The starting design is a nanobody modelled against a cystatin domain-containing protein from the fish Sinocyclocheilus grahami.

Target sequence: MSMPGGWSPVKPVTLEVIKICLEMRKQIEDNVENGSDSKVYIPLVYSSQIVNGTNYVVKVFLGGRDDGVCVHAKVHQALACSGGKLTLSGFQFPKTFGEPLNPF

Starting nanobody: EVQLVESGGGLVQPGGSLRLSCAASGYNSNFFFNGWYRQAPGKGREFVAAIITEGVTAYADSVKGRFTISRDNSKNTVYLQMNSLRAEDTAVYYCAAISYDDLHKLYWGQGTQVTVSS

Structure prediction before any mutation:
């Protein structure tokens, strides 16, 4: 069965999760201030939860000065029969690189 | 345990090229993230380039189009090809990696000096 709370263990991103993050890039970047002209956007790790569709929490590295900064973003993917629409349902920012990704 | 060793730094004229290497030593070199950072004198360390699982790459705007990151899995080595070098590229360059064994730990090399002098 699933982990407590129904969330998967944290894992490195797959191509599918990277695609989701790239599709949501504008929405995620619009909610964070990253200073400078850097356009770094690198998904790193994720956890997922199946609940009438799928929730994802993803750590995305945004670059920046010094050691940089991350965002933890929550994205809901609707069921395929409902079109599989992606929605940004939450985020936590700023996050450090080494900070664990915890579902929210 | 993982150790990362950079090489290939040196003195080069503006407009020149260098190729940096980052070799992983130790028995567990299974990485999903490999990156390069740099630190100029008196400044903080900044991100330069990264390659992750599936070959997806990213670059800082200041180096895009001039620098190329690549990975040779057979040699467990990551490269940074630096072309059209400029004085502002002068820095110590560090390779960095995240292994599948510790998803939140960024391993660092000791750095290699790149100096671009006109």

Residues are numbered sequentially along each chain, not by an antibody scheme. The nanobody's CDR1 rests on target P12, L44 and V45, and its CDR2 on helix residues L15 and I18 and strand residue I42. CDR3 reaches the target loops at V10–P12 and F97–L101, while the framework lies against K39, V40, I42, F61 and D66.

Nothing here has been made or tested: all structures and binding effects are predictions. Each trial substitutes nanobody residues in the parent sequence, the best design so far, which stays the same unless a replacement is stated.

## Trial 1

CDR2's A50 grazes target I42, and CDR3's H104 rests on target P100 and L101. What do A50W and H104I do?

Result: The pair is predicted to be strongly deleterious, leaving no reliable pose. Tryptophan may be too large for position 50, though either substitution could be responsible.

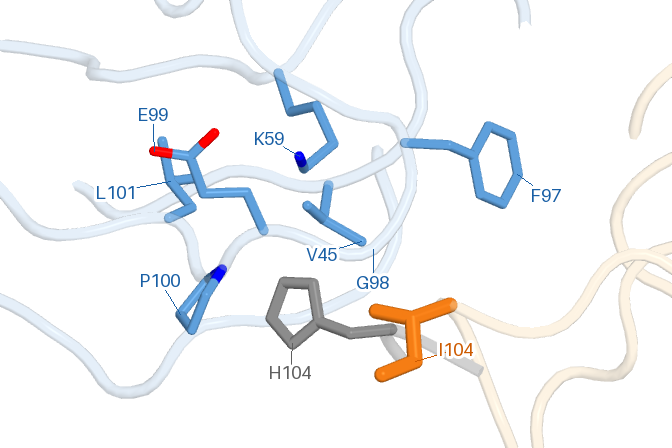
H104I near target F97, P100 and L101, with the old side chain gray, the new one orange and target residues blue. The close-ups each come from a single predicted structure, whose polar contacts are dashed; only those that persist from model to model count as bonds in the text.

## Trial 2

CDR1's F32 covers target P12, L44 and V45, A50 skims target I42, and CDR3's I98 meets target F97. How do F32L, A50K and I98P fare?

Result: They are computed to be highly unfavorable, and the nanobody cannot be placed with confidence. Lost aromatic surface, a charge beside I42 or proline's backbone constraint could each contribute.

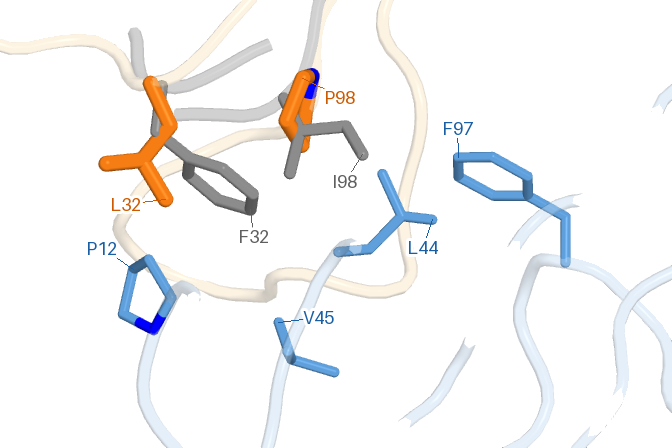
F32L and I98P, overlaid on the parent's pose, near target P12, L44, V45 and F97.

## Trial 3

F32 and its neighbor F33 both lean on target L44, with F32 also reaching P12 and V45. What follows from F32V and F33E?

Result: The predicted effect is strongly deleterious, with no dependable binding mode. A short valine and a charged glutamate probably cover this hydrophobic patch poorly.

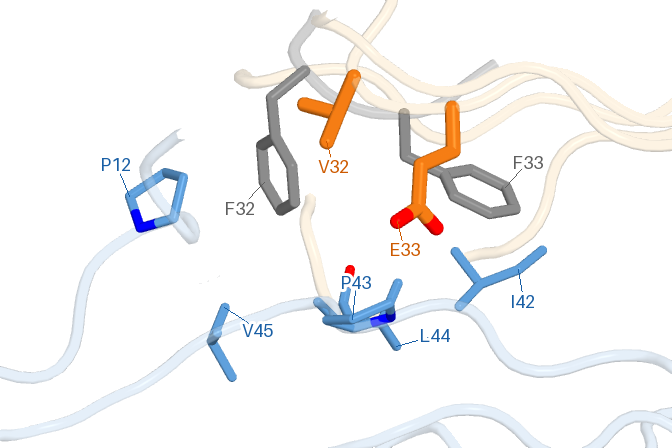
F32V and F33E beside target P12, L44 and V45.

## Trial 4

CDR2's Y59 brushes target V40, and CDR3's Y100 lies against target P12. What is the effect of Y59V and Y100S?

Result: The pair is predicted to be beneficial and enters the parent sequence. V59 still brushes V40, and S100 only grazes P12. These contacts do not explain the gain.

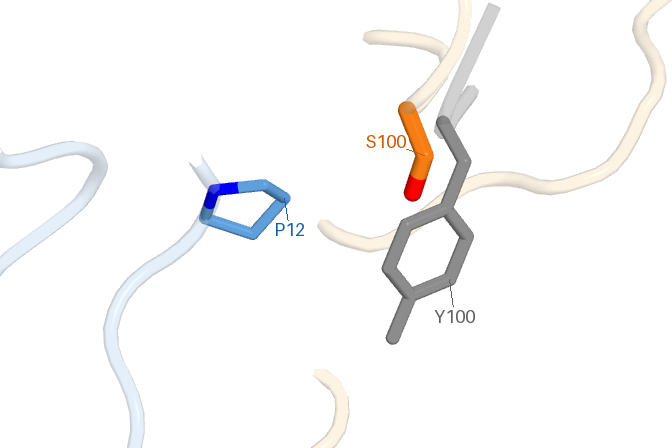
Y100S next to target P12.

## Trial 5

F33 now touches target L44 and F97, S100 skims target P12, and CDR3's L106 meets target F97. How do F33L, S100G and L106N compare?

Result: This combination is computed to be very unfavorable, and its pose is uncertain. Shrinking one partner of F97 and making another polar may weaken the hydrophobic cluster, while glycine may loosen CDR3.

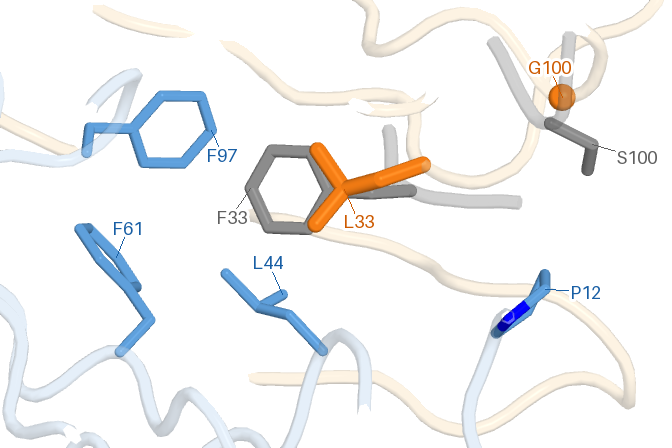
F33L and S100G with target P12, L44 and F97.

## Trial 6

A50 lightly contacts target I42, while CDR2's E54 lies along target L15 and I18. What happens with A50S and E54G?

Result: A strongly deleterious effect is predicted. Neither new residue holds a steady contact, and the pose shifts. F33 gains target I42 but loses F97, and framework Y37 loses its packing and hydrogen bond with target D67. Lost helix coverage or the added hydroxyl could be the cause.

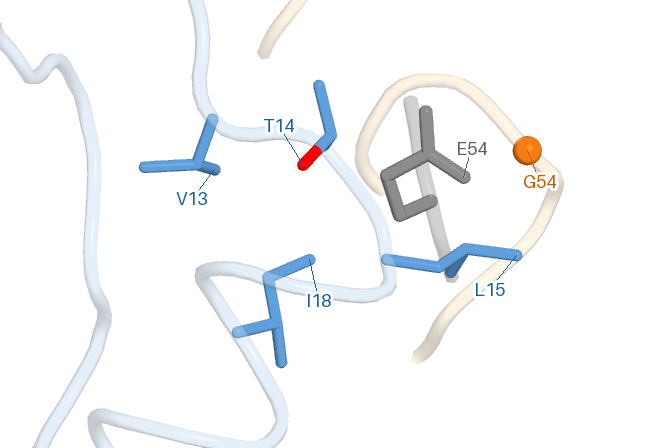
E54G beside target T14, L15 and I18.

## Trial 7

CDR2's V56 sits on target I18, and H104 on target P100. What do V56A and H104Q bring?

Result: Together they are computed to be unfavorable. Q104 keeps P100, but A56 has no stable contact, suggesting that alanine is too short to reach the helix.

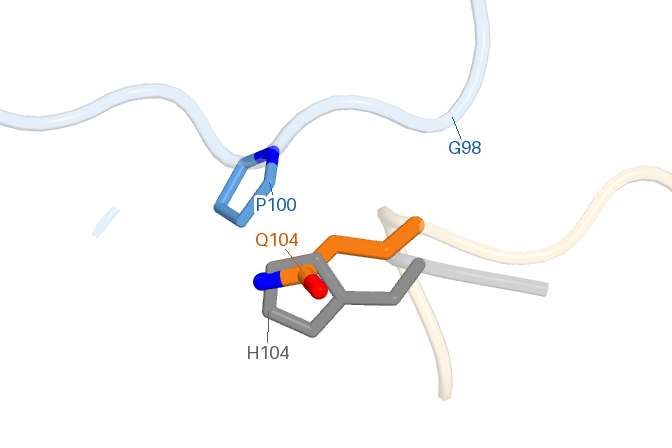
H104Q near target G98 and P100.

## Trial 8

F33 contacts target L44 and F97, and CDR3's L103 nestles against target V10, K11, P12 and V45. How does the design respond to F33W and L103M?

Result: The pair is predicted to be deleterious. M103 keeps all of leucine's partners, whereas W33 retains L44 and loses F97. The larger ring may fit this site less well.

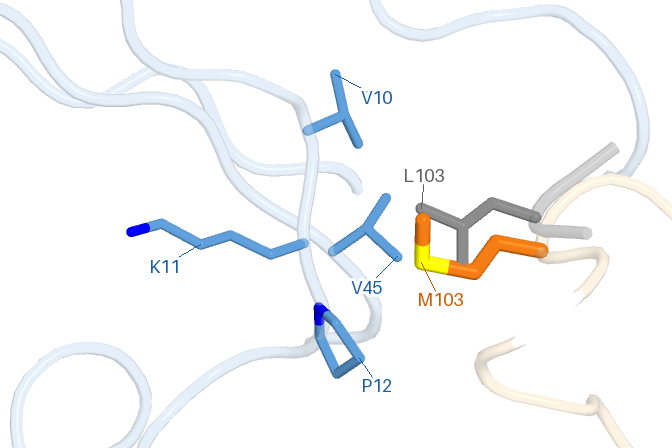
L103M among target V10, K11, P12 and V45.

## Trial 9

F33 spans target L44 and F97, and S100 lies at the edge of target P12. What about F33W with S100E?

Result: The computed outcome is unfavorable. W33 merely brushes target I42, and E100 stays marginal at P12. Nanobody I98 gains target L44, but CDR2 loses packing on V40 and I42, and framework R45 loses its salt bridge to target D67. Both F33W variants lose position 33's contact with F97, consistent with an oversized ring.

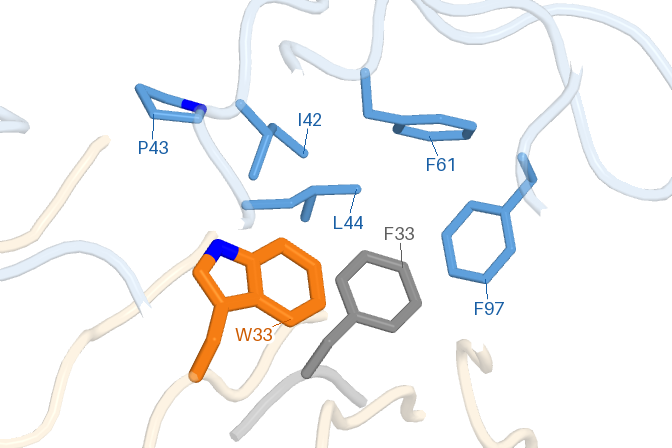
F33W near target I42, L44, F61 and F97.

## Trial 10

The parent's F33 rests on target L44 and F97, with S100 just reaching target P12. How do F33S and S100A fare?

Result: They are predicted to be severely deleterious, and no trustworthy pose emerges. Small, polar serine would leave a hydrophobic surface uncovered, though S100A may also contribute.

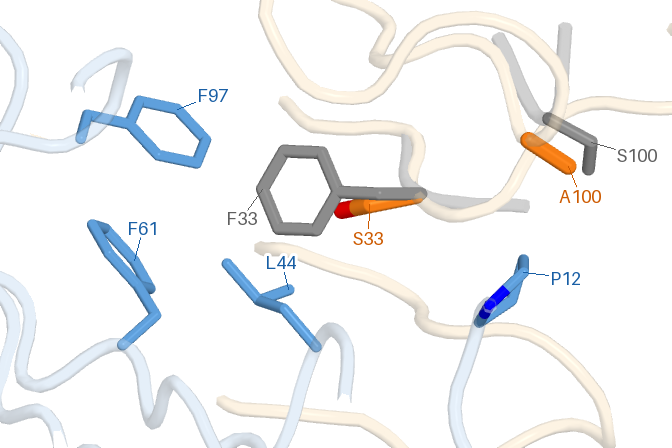
F33S and S100A, overlaid on the parent's pose, with target P12, L44 and F97.

## Trial 11

F32 and F33 together cover target P12, L44, V45 and F97, while CDR2's A58 contacts target V40 and I42. What comes of F32M, F33V and A58V?

Result: The set is computed to be strongly unfavorable, with the nanobody's placement unresolved. All three residues stay hydrophobic, so shape probably matters too: two flat rings disappear and position 58 grows a branch.

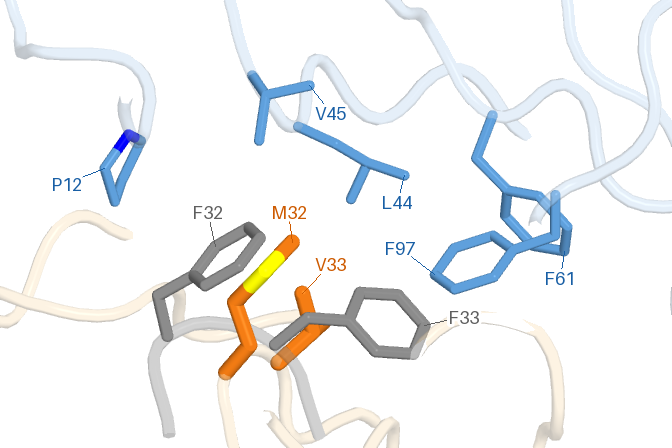
F32M and F33V facing target P12, L44, V45 and F97.

## Trial 12

A50 and S100 make only glancing contact, with target I42 and P12 respectively. What do A50S and S100A do?

Result: Their predicted effect is strongly deleterious. S50 still grazes I42, and A100 has no consistent contact. Framework F47 gains target I42, but F33 loses target F97 and Y37 loses target D67. The same losses accompany A50S in trial 6, hinting that serine here unsettles neighboring contacts.

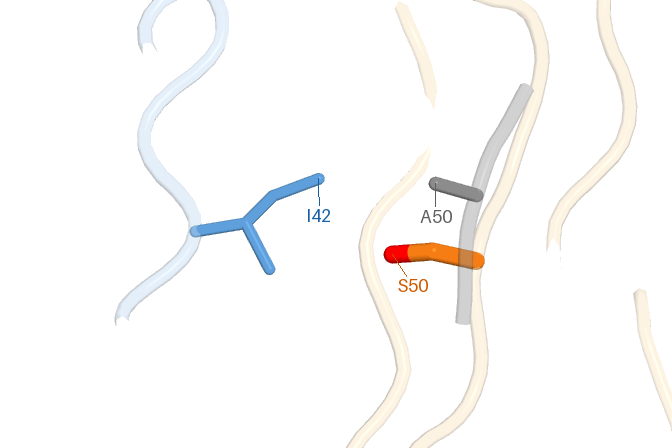
A50S beside target I42.

## Trial 13

E54 lies on target L15 and I18, and A58 on target V40 and I42. What is the effect of E54F and A58G?

Result: The pair is computed to be favorable and is carried into the parent sequence. F54 adds target T14 to L15 and I18, while G58 only skims its former partners. Framework F47 gains packing on target G63 and a backbone hydrogen bond with G64. A ring plausibly suits the nonpolar helix face better than a carboxylate, and glycine may let the framework settle closer.

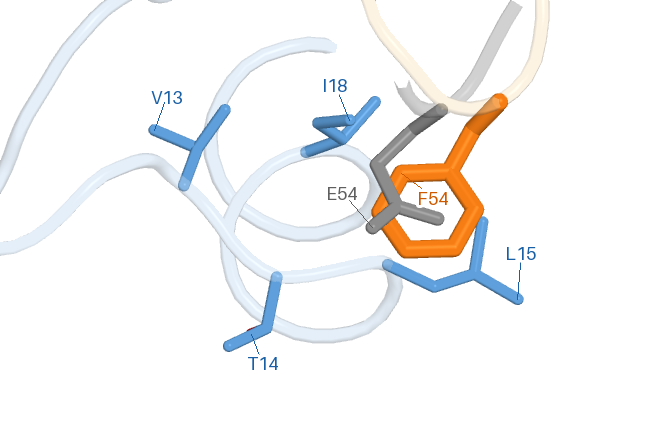
E54F against target T14, L15 and I18.

## Trial 14

In CDR2, A50 grazes target I42 and T53 grazes target I18; in CDR3, H104 contacts target P100. How do A50G, T53G and H104F perform?

Result: They are predicted to be beneficial, giving a new parent sequence. F104 covers target G98, P100 and L101, and both glycines keep light contacts. Nanobody F33, I52 and L106 gain target I42, P43 and D67 respectively, while L103 loses K11. The nonpolar ring and a slimmer CDR2 may both help, but their effects cannot be separated.

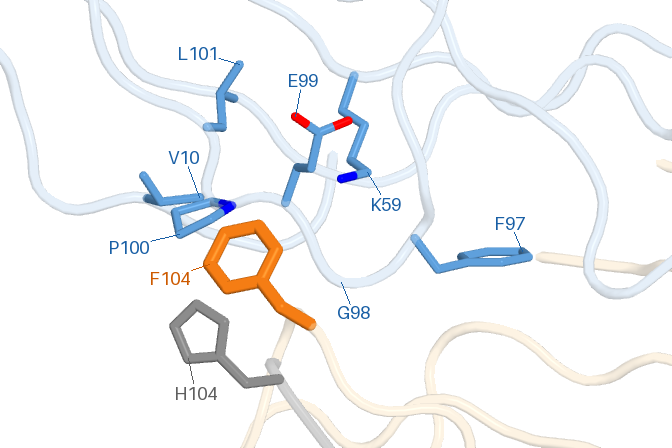
H104F alongside target G98, P100 and L101.

## Trial 15

F104 lies on target G98, P100 and L101, and L106 on target D67 and F97. What follows from F104S and L106W?

Result: The computed effect is highly unfavorable. S104 makes no lasting contact, and W106 keeps only F97. Nanobody L103 regains target K11, but F33 loses I42 and F47 loses G63 and G64. Removing the ring probably costs an anchor, and tryptophan may disturb the fit.

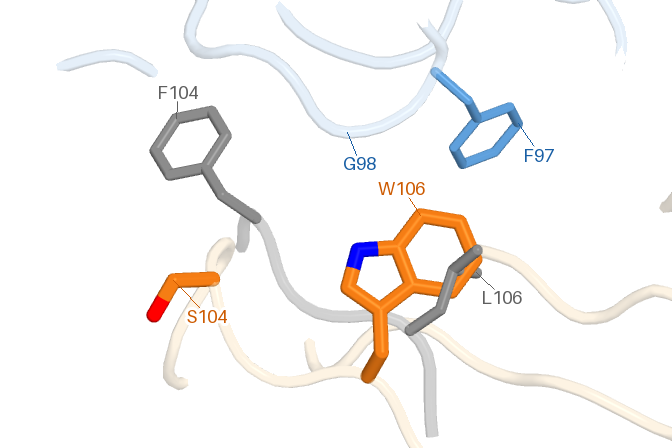
F104S and L106W near target F97 and G98, with the parent overlaid on the variant's pose.

## Trial 16

F32 covers target P12, L44 and V45, and V56 touches target I18. What happens with F32D and V56L?

Result: These substitutions are predicted to be deleterious. D32 retains only P12, L56 trades I18 for target P43, and L103 regains target K11. Aspartate is likely a poor partner for nonpolar L44 and V45, and the lost helix contact may add to the cost.

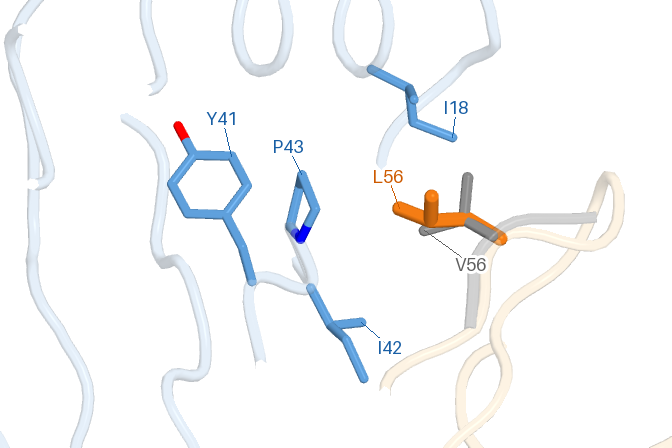
V56L near target I18 and P43.

## Trial 17

G50 skims target I42, F54 covers target T14, L15 and I18, and L103 meets target V10, P12 and V45. How do G50P, F54Y and L103I fare?

Result: The trio is computed to be very unfavorable, with no well-defined pose. Proline may distort the strand leading into CDR2, so the two milder substitutions cannot be judged.

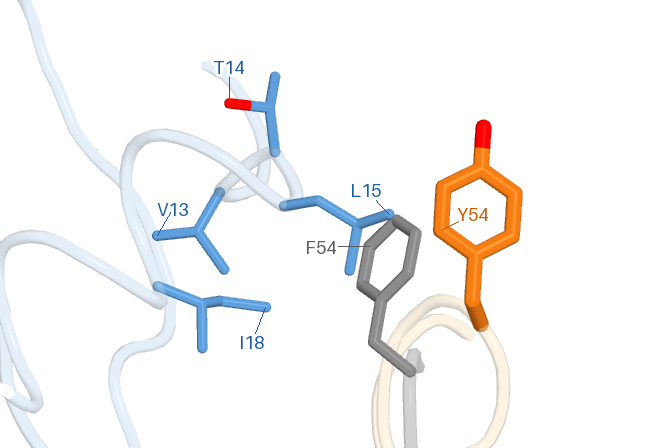
F54Y beside target T14, L15 and I18.

## Trial 18

G58 brushes target V40 and I42, while F104 rests on target G98, P100 and L101. What do G58D and F104Y bring?

Result: The pair is predicted to be neutral and is not kept. D58 packs against V40 and I42, forms a salt bridge with target R25 and hydrogen-bonds to the backbone of target Y41. Y104 keeps G98 and P100 and hydrogen-bonds to the L101 backbone. The cost of stripping water from these polar groups may offset their new bonds.

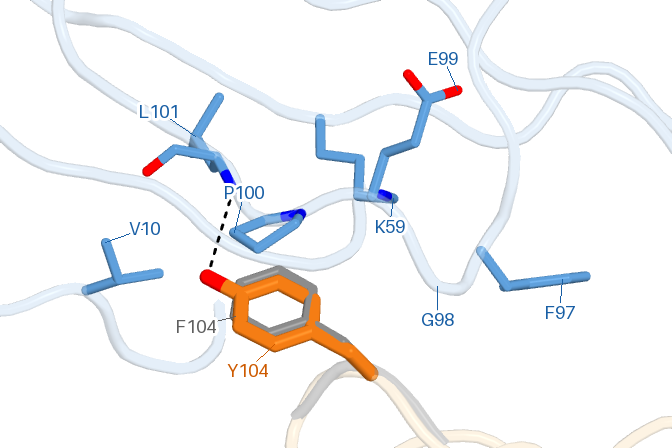
F104Y with target G98, P100 and L101.

## Trial 19

CDR1's N28 has no stable target contact, and V59 grazes target S38 and V40. What is the effect of N28T and V59Y?

Result: The predicted effect is neutral, contacts are unchanged, and the parent sequence stands. Restoring tyrosine at little apparent cost suggests that Y100S mattered more in trial 4, although the surrounding sequence now differs.

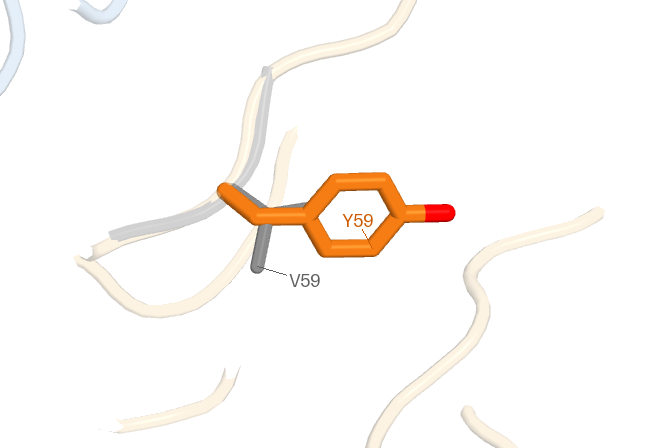
V59Y, with no target residue close enough to be drawn.

## The design and its target

The best design is the parent sequence from trial 14, carrying A50G, T53G, E54F, A58G, Y59V, Y100S and H104F. It is computed to be far more favorable than the start, with a confidently modelled interface.

Final nanobody: EVQLVESGGGLVQPGGSLRLSCAASGYNSNFFFNGWYRQAPGKGREFVAGIIGFGVTGVADSVKGRFTISRDNSKNTVYLQMNSLRAEDTAVYYCAAISSDDLFKLYWGQGTQVTVSS

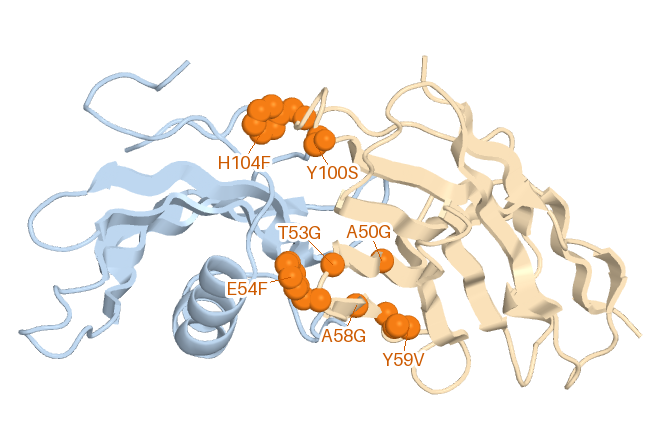
The whole final complex, with the target pale blue, the nanobody pale orange and side chains that differ from the start as orange spheres.

The predictions favor broad hydrophobic coverage, though every trial combines substitutions, so individual preferences remain inferences. Nanobody F32 and F33 sit at the center, covering target P12, I42, L44, V45, F61 and F97; every variant replacing either is predicted to be deleterious. The target helix favors phenylalanine at nanobody position 54, supported by I52 and V56. The target's G98–L101 loop favors phenylalanine or tyrosine at 104, while I98, L103 and L106 supply aliphatic packing nearby. Framework Y37, R45 and F47 hold the target's G63–D67 stretch through packing, hydrogen bonds and a salt bridge.

Between these anchors, the predictions favor glycine at 50 and serine at 100, and accept glycine at 53 and 58. Positions 28 and 59 appear tolerant. They argue against anything larger than alanine at 50, charge or altered ring size at 32 and 33, and trimming the side chains at 54, 56 and 104. Extra polar bonds alone bring no predicted gain.